Mutating a helical minibinder against a phage protein

A tryptophan sits at one end of the binding site on this phage protein, among aromatic and aliphatic side chains. Our 76-residue minibinder lays its first helix across that patch, while its second runs along a neighbouring surface of mixed hydrophobic and charged residues. Every structure and binding effect described here is computed, not measured.

Target sequence: MNIKALIKKYEELWNEHSPFYEPVPYTSMVELFLKELKQLDEPEKVKVPQFMADWIDYFKKNGDWDLFQAMDYLFGKKEIREWLEYKNNQDLFARAWLDGYEVEKEKRYLVTLKNRQPLVKSQSGSTLYFSQDITARNYKGTQKELEDAKFGWVFDCPGIEIEEVK

Starting binder: SHRSGFKAFLREIIAILRAIAKRIDRSARRVRRRLRRNPGDPHRTRLLRAVLKVYAETKATLEKMIDRLEEELAKL

The predicted pose of the binder on its target:
Amino acid sequence: MNIKALIKKYEELWNEHSPFYEPVPYTSMVELFLKELKQLDEPEKVKVPQFMADWIDYFKKNGDWDLFQAMDYLFGKKEIREWLEYKNNQDLFARAWLDGYEVEKEKRYLVTLKNRQPLVKSQSGSTLYFSQDITARNYKGTQKELEDAKFGWVFDCPGIEIEEVK
Amino acid sequence: SHRSGFKAFLREIIAILRAIAKRIDRSARRVRRRLRRNPGDPHRTRLLRAVLKVYAETKATLEKMIDRLEEELAKL
Repeated sequence: MNIKALIKKYEELWNEHSPFYEPVPYTSMVELFLKELKQLDEPEKVKVPQFMADWIDYFKKNGDWDLFQAMDYLFGKKEIREWLEYKNNQDLFARAWLDGYEVEKEKRYLVTLKNRQPLVKSQSGSTLYFSQDITARNYKGTQKELEDAKFGWVFDCPGIEIEEVK
Repeated sequence: SHRSGFKAFLREIIAILRAIAKRIDRSARRVRRRLRRNPGDPHRTRLLRAVLKVYAETKATLEKMIDRLEEELAKL
């Protein structure tokens, strides 16, 4: 979609929304147009880890932080400074702040015994166990989810097969 | 009528983009002042330059959008 097509789309919406009856308020149309306009020239959004997404969200919701103040504050935190100093992560953070971001998806794993018995989730959803039914639905979990369920040992265990879900 | 109201809507969009560009200019000036005050820390200098680069790129995109919107507005 280009700018001319975007203008035509909103002209049509404008003509459908009489000033005497409006299911979409004027301020909502302004916000939606600006959002779509930004998307027209948008390069692929940068991907950031979840902890960095949480910090960006915090800064934007709490106080009058500008980009420099936020980065300078984070630069004072040892673990985050290490991330900011790695590769081009300063540029990554700045781009994420101004243009938006996607959160890096955590890897998910399928876990089976070598005899093909899958790790499955109980019907209640509260526990994991290895099913004797090799056709049972294999549970897809992150490393943290598996560790929280007391199955962190599967990553370092002979007799276990781990497959990353794509 | 509807067309004149829609033109006013587009003019408001352009005004908002111009205000954002002005705010980016003010932020960039603050960053340039901080660069002058902290020349001895290479990590902070790299950080401040990255911020300036992103500000410059964002402003250039806004100016393109404004020019395109004004061009299309003139045709209405």

Each round mutates the parent sequence, meaning the best design so far. Residues belong to the binder unless I assign them to the target.

Round 1. Leu47His comes with Glu72Gly, both in the second helix. Leu47 rests on target Met71 and Gln90, and Glu72 on target Lys4 and Ile7. It would seem that the pair leaves predicted affinity far lower. The variant cannot be docked reliably. A polar ring in a greasy spot and a helix-loosening glycine could each be responsible.

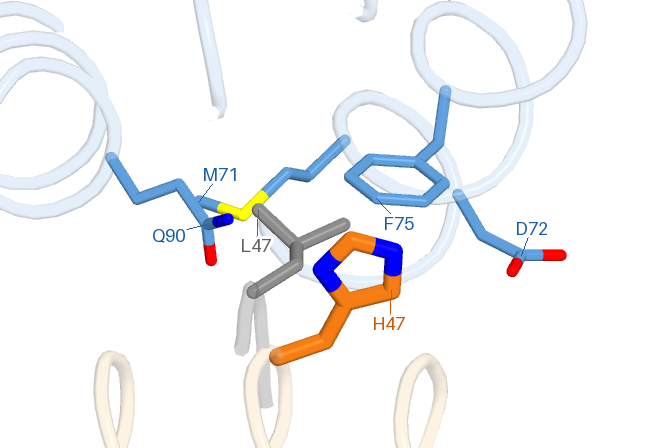
Leu47His beside target Met71, Asp72, Phe75 and Gln90, with the old side chain gray, the new one orange and target residues blue. In every panel, a dashed line is a polar contact in that particular model; the text follows the consensus of the predictions, so the two can differ.

Round 2. Phe9Ile is paired with His43Phe. Phe9, in the first helix, nestles among target Trp14, Tyr26, Met29, Val30 and Phe33; His43, in the second, meets target Phe75 and Glu85. The variant's affinity is estimated to be lower than the parent sequence's. Its placement is uncertain, though I suspect isoleucine cannot fill the ring's space.

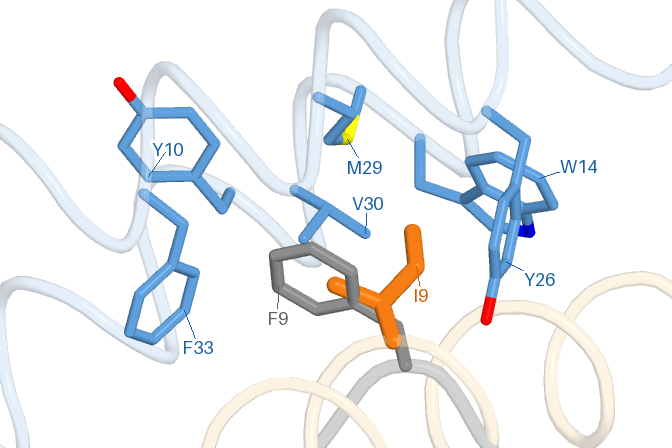
Phe9Ile among target Trp14, Tyr26, Met29, Val30 and Phe33.

Round 3. Phe6Val and Ala8Phe alter the first helix, where Phe6 lies against target Ile7, Tyr10, Glu11 and Trp14, and Ala8 grazes target Tyr26. Should the binder carry both, its affinity is expected to fall. No dependable complex emerges, so either the lost ring or the added bulk may be at fault.

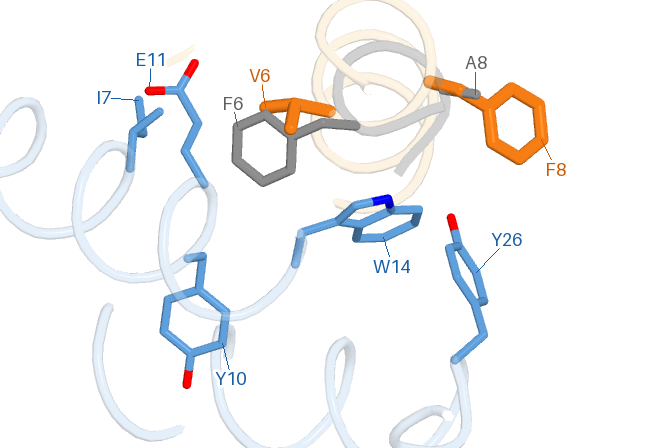
Phe6Val and Ala8Phe with target Ile7, Tyr10, Glu11, Trp14 and Tyr26.

Round 4. Glu12Asp and Thr58Ser trim one side chain on each helix. Glu12 leans on and hydrogen-bonds to target Tyr26, while Thr58 skims target Arg95, Leu98 and Asp99. The prediction marks the pair as affinity-enhancing, and both enter the parent sequence. Asp12 keeps the hydrogen bond with less packing, and Ser58 only brushes target Asp99. These contacts don't explain the gain.

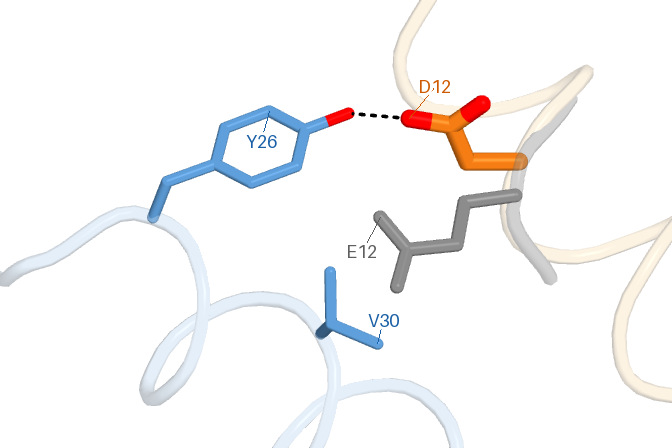
Glu12Asp beside target Tyr26 and Val30.

Round 5. Lys53Arg changes a second-helix residue that just reaches target Asp91. For binding, the mutation is predicted to be neutral, and it is dropped. Arginine does form a salt bridge with that aspartate, but competition from water may leave little net benefit.

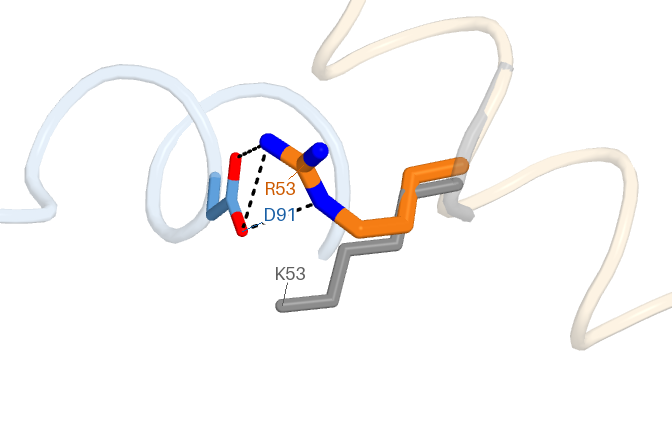
Lys53Arg beside target Asp91.

Round 6. Val51Ile adds a carbon where the second helix presses on target Leu67 and Phe68. This seems to leave computed affinity where it was, so valine stays. Isoleucine touches the same two residues, and new contacts elsewhere, including a salt bridge from Arg34 to target Asp66, bring no evident advantage. Either branched side chain apparently fits.

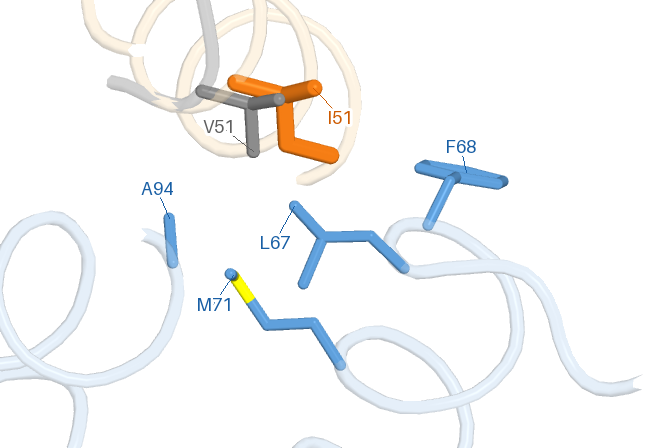
Val51Ile with target Leu67, Phe68, Met71 and Ala94.

Round 7. Phe6Ala and Leu47Val shrink the ring beside target Trp14 and the leucine on target Met71. The variant's affinity is estimated to be far below the parent sequence's. Val47 still meets target Met71 and adds target Phe75, whereas Ala6 scarcely reaches the surface. His2 and Phe9 also lose their hold on target Trp14. I would infer that the missing ring unsettles this whole corner, although the mutations are not tested separately.

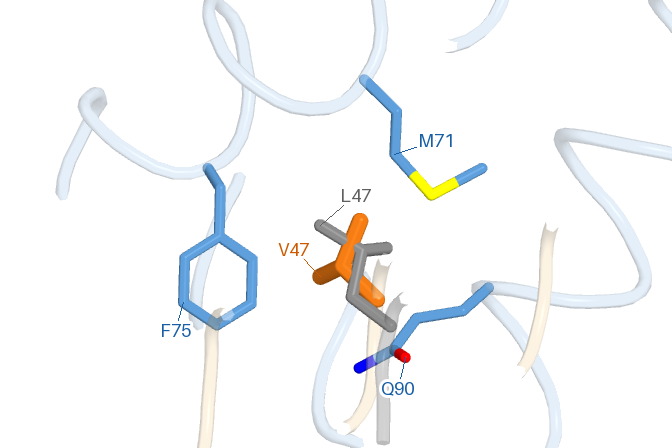
Leu47Val with target Met71, Phe75 and Gln90.

Round 8. Arg68Ser replaces a long, charged side chain lying on target Ile3, late in the second helix. With serine here, affinity is predicted to rise, and the mutation is carried forward. Ser68 keeps that contact, and Leu17 settles against target Leu37. Perhaps a small neutral residue sits more easily beside the hydrophobic isoleucine and positive target Lys4.

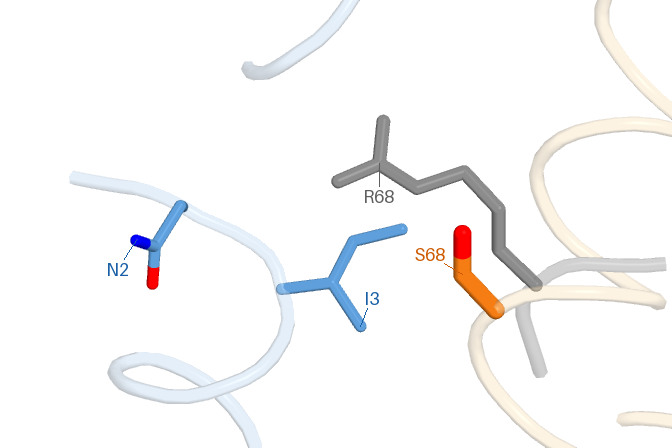
Arg68Ser beside target Asn2 and Ile3.

Round 9. Arg44Ile swaps out a second-helix arginine that is salt-bridged to target Asp72. The computed verdict is affinity-neutral, and the parent sequence stands. Isoleucine makes only glancing contact with the aspartate, suggesting that the bridge contributes little on balance.

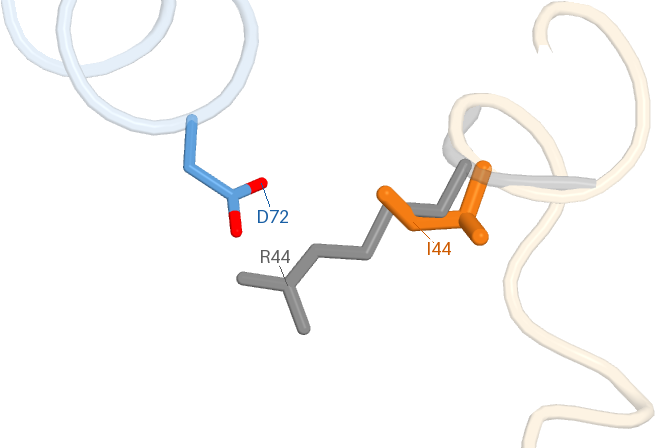
Arg44Ile beside target Asp72.

Round 10. Phe9Glu and Arg34Lys change the ring between target Trp14 and Phe33 and a first-helix arginine resting on target Phe68. For predicted binding, the pair is severely detrimental. There is no trustworthy model of the complex, but putting a carboxylate into a hydrophobic pocket is the likelier cost.

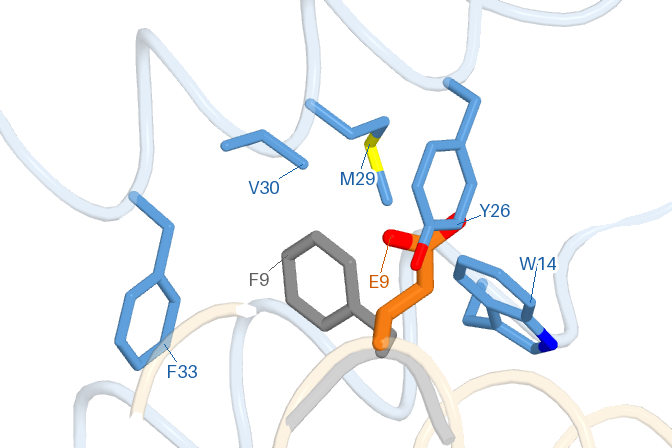
Phe9Glu, overlaid on the parent sequence's pose, among target Trp14, Tyr26, Met29, Val30 and Phe33.

Round 11. Arg46Leu comes with Leu76Lys. Arg46, in the second helix, hydrogen-bonds to target Asn88 and the backbone of target Lys87; the terminal Leu76 grazes target Glu11. Modelled affinity appears about unchanged, and neither is kept. Leu46 loses those bonds, Lys76 finds no lasting partner, and Arg3 gains a salt bridge to target Glu11. The bonds to the target loop may be dispensable, or their loss offset.

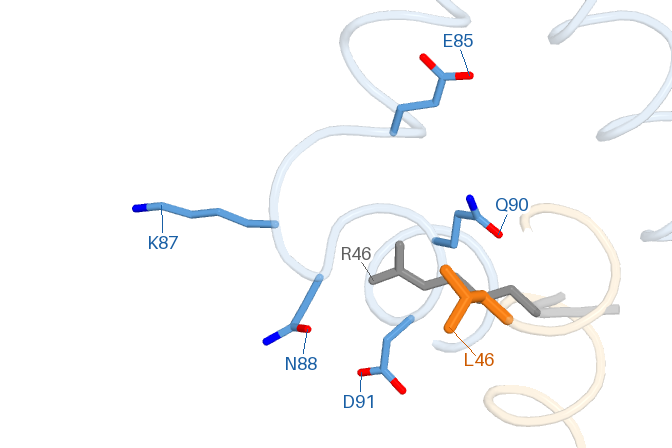
Arg46Leu near target Lys87, Asn88, Gln90 and Asp91.

Round 12. Arg3Phe and Leu76Asn alter opposite ends of the chain, both lightly touching target Glu11. Affinity is estimated to be close to that of the parent sequence, which is retained. Neither new residue engages the target steadily, so both positions look peripheral.

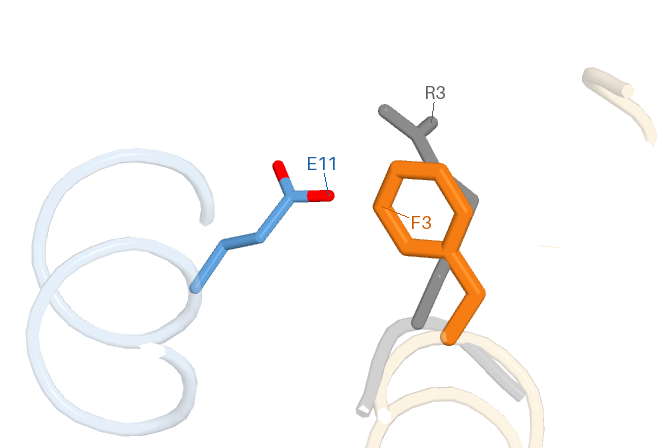
Arg3Phe near target Glu11.

Round 13. Arg30Lys accompanies Ser58Gln. In the parent sequence, first-helix Arg30 has no stable target partner, and Ser58 just brushes target Asp99. Should the binder carry both mutations, its affinity is expected to rise, and both are adopted. Lys30 lies against target Phe68, and the longer Gln58 hydrogen-bonds to target Asp99. Either contact could account for the gain.

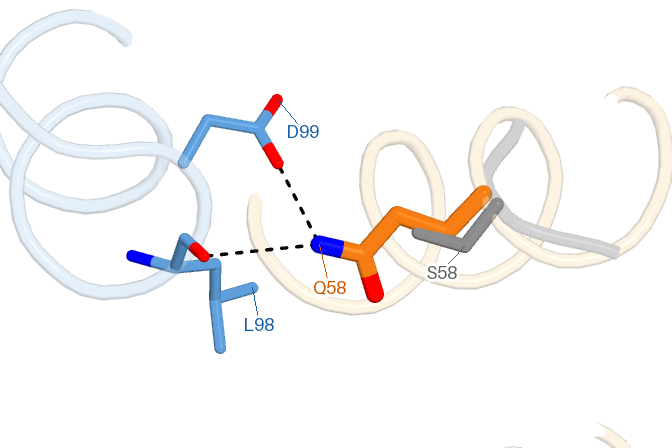
Ser58Gln beside target Leu98 and Asp99.

Round 14. Ile16Val and Leu69Ala shorten a hydrophobic residue on each helix. Ile16 touches target Leu34, and Leu69 covers target Ile7 and Phe33. The prediction classes the pair as strongly affinity-reducing. Val16 keeps its partner, but Ala69 loses the phenylalanine and hardly reaches the isoleucine, while Ser68 slips off target Ile3. That points to position 69, without proving it.

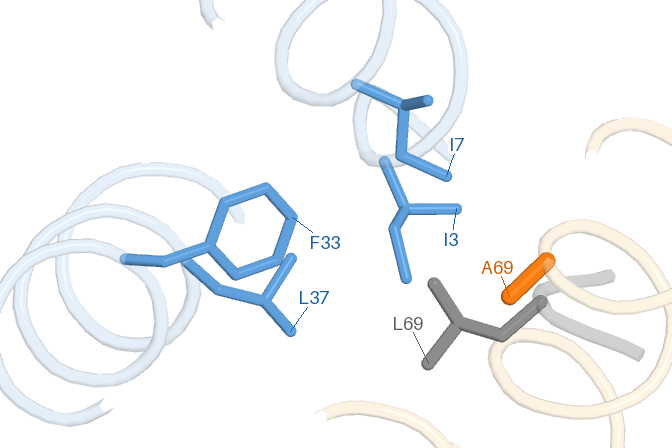
Leu69Ala with target Ile3, Ile7, Phe33 and Leu37.

Round 15. Gly5Asn adds a side chain where the first helix skims target Trp14. For binding, it is computed to be neutral, and glycine remains. Asparagine does lie against the indole, but the cost of partly burying its amide may cancel any benefit.

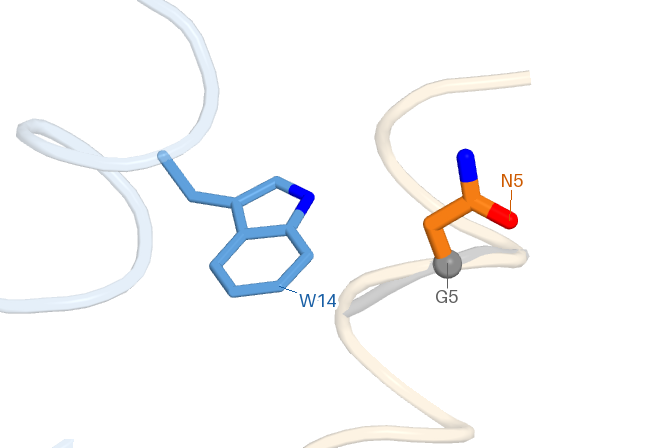
Gly5Asn beside target Trp14.

Round 16. Gly5Ala puts a methyl group at that same spot by target Trp14. It would seem to leave predicted affinity where it was, and is not retained. Alanine also contacts the ring. With polar and nonpolar replacements behaving alike, the simpler reading is that extra contact here is worth little.

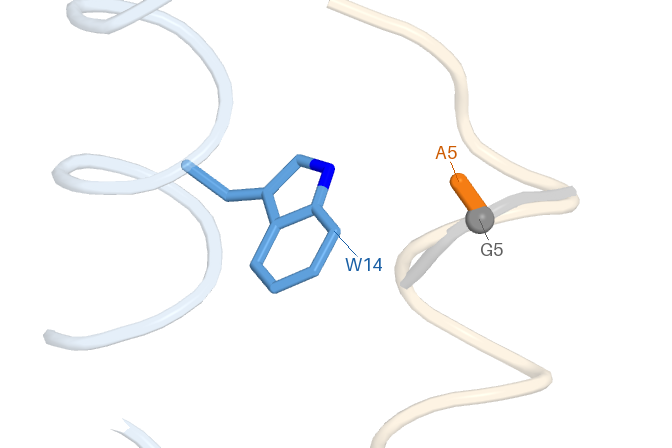
Gly5Ala beside target Trp14.

Round 17. Phe9Val, on its own, replaces the ring seated among target Trp14, Tyr26, Met29, Val30 and Phe33. Estimated affinity is lower than the parent sequence's. Valine keeps target Trp14 and Tyr26 but misses the others, despite some new contacts made by its neighbours. The pocket probably needs a large hydrophobic side chain, which also fits the isoleucine and glutamate variants.

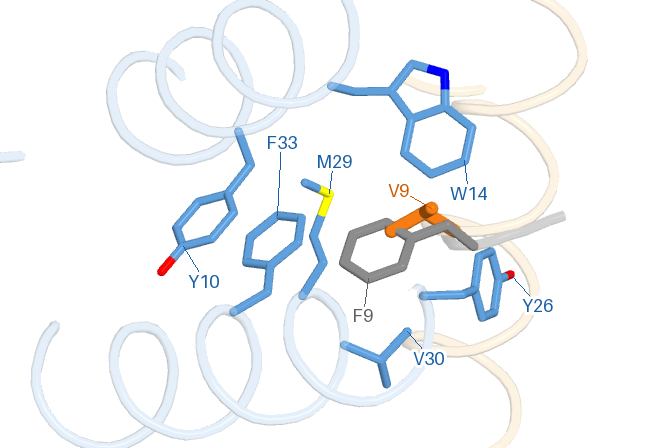
Phe9Val among target Trp14, Tyr26, Met29, Val30 and Phe33.

The best design is the one from round 13, carrying Glu12Asp, Arg30Lys, Thr58Gln (by way of serine) and Arg68Ser. It is predicted to bind far better than the starting binder.

Final sequence: SHRSGFKAFLRDIIAILRAIAKRIDRSARKVRRRLRRNPGDPHRTRLLRAVLKVYAEQKATLEKMIDSLEEELAKL

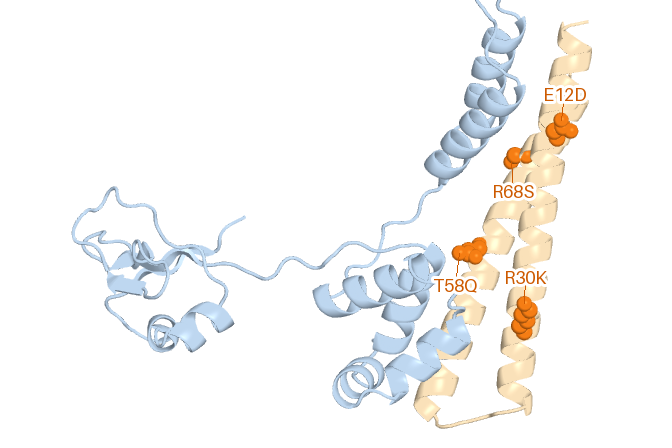
The final complex, with the target pale blue, the binder pale orange and side chains that differ from the start as orange spheres.

What the predictions favor is full hydrophobic coverage of the patch around target Ile7, Trp14 and Phe33. The case for an aromatic ring is clearest at Phe9. Phe6 and Leu69 also appear to carry the interface, though that evidence comes from paired mutations. On the other patch, Leu47 and a branched residue at 51 suit target Met71 and Leu67, although the leucine's contribution is never isolated.

Around this core, the predictions favor a small serine at 68 over arginine. Less certainly, they favor aspartate at 12 and glutamine at 58, hydrogen-bonding to target Tyr26 and Asp99, and lysine at 30 against target Phe68. Adding or removing the polar contacts at 44, 46 and 53 makes little predicted difference, as do the mutations at 3, 5 and 76. The thing to avoid is shrinking the large hydrophobic anchors or making them polar.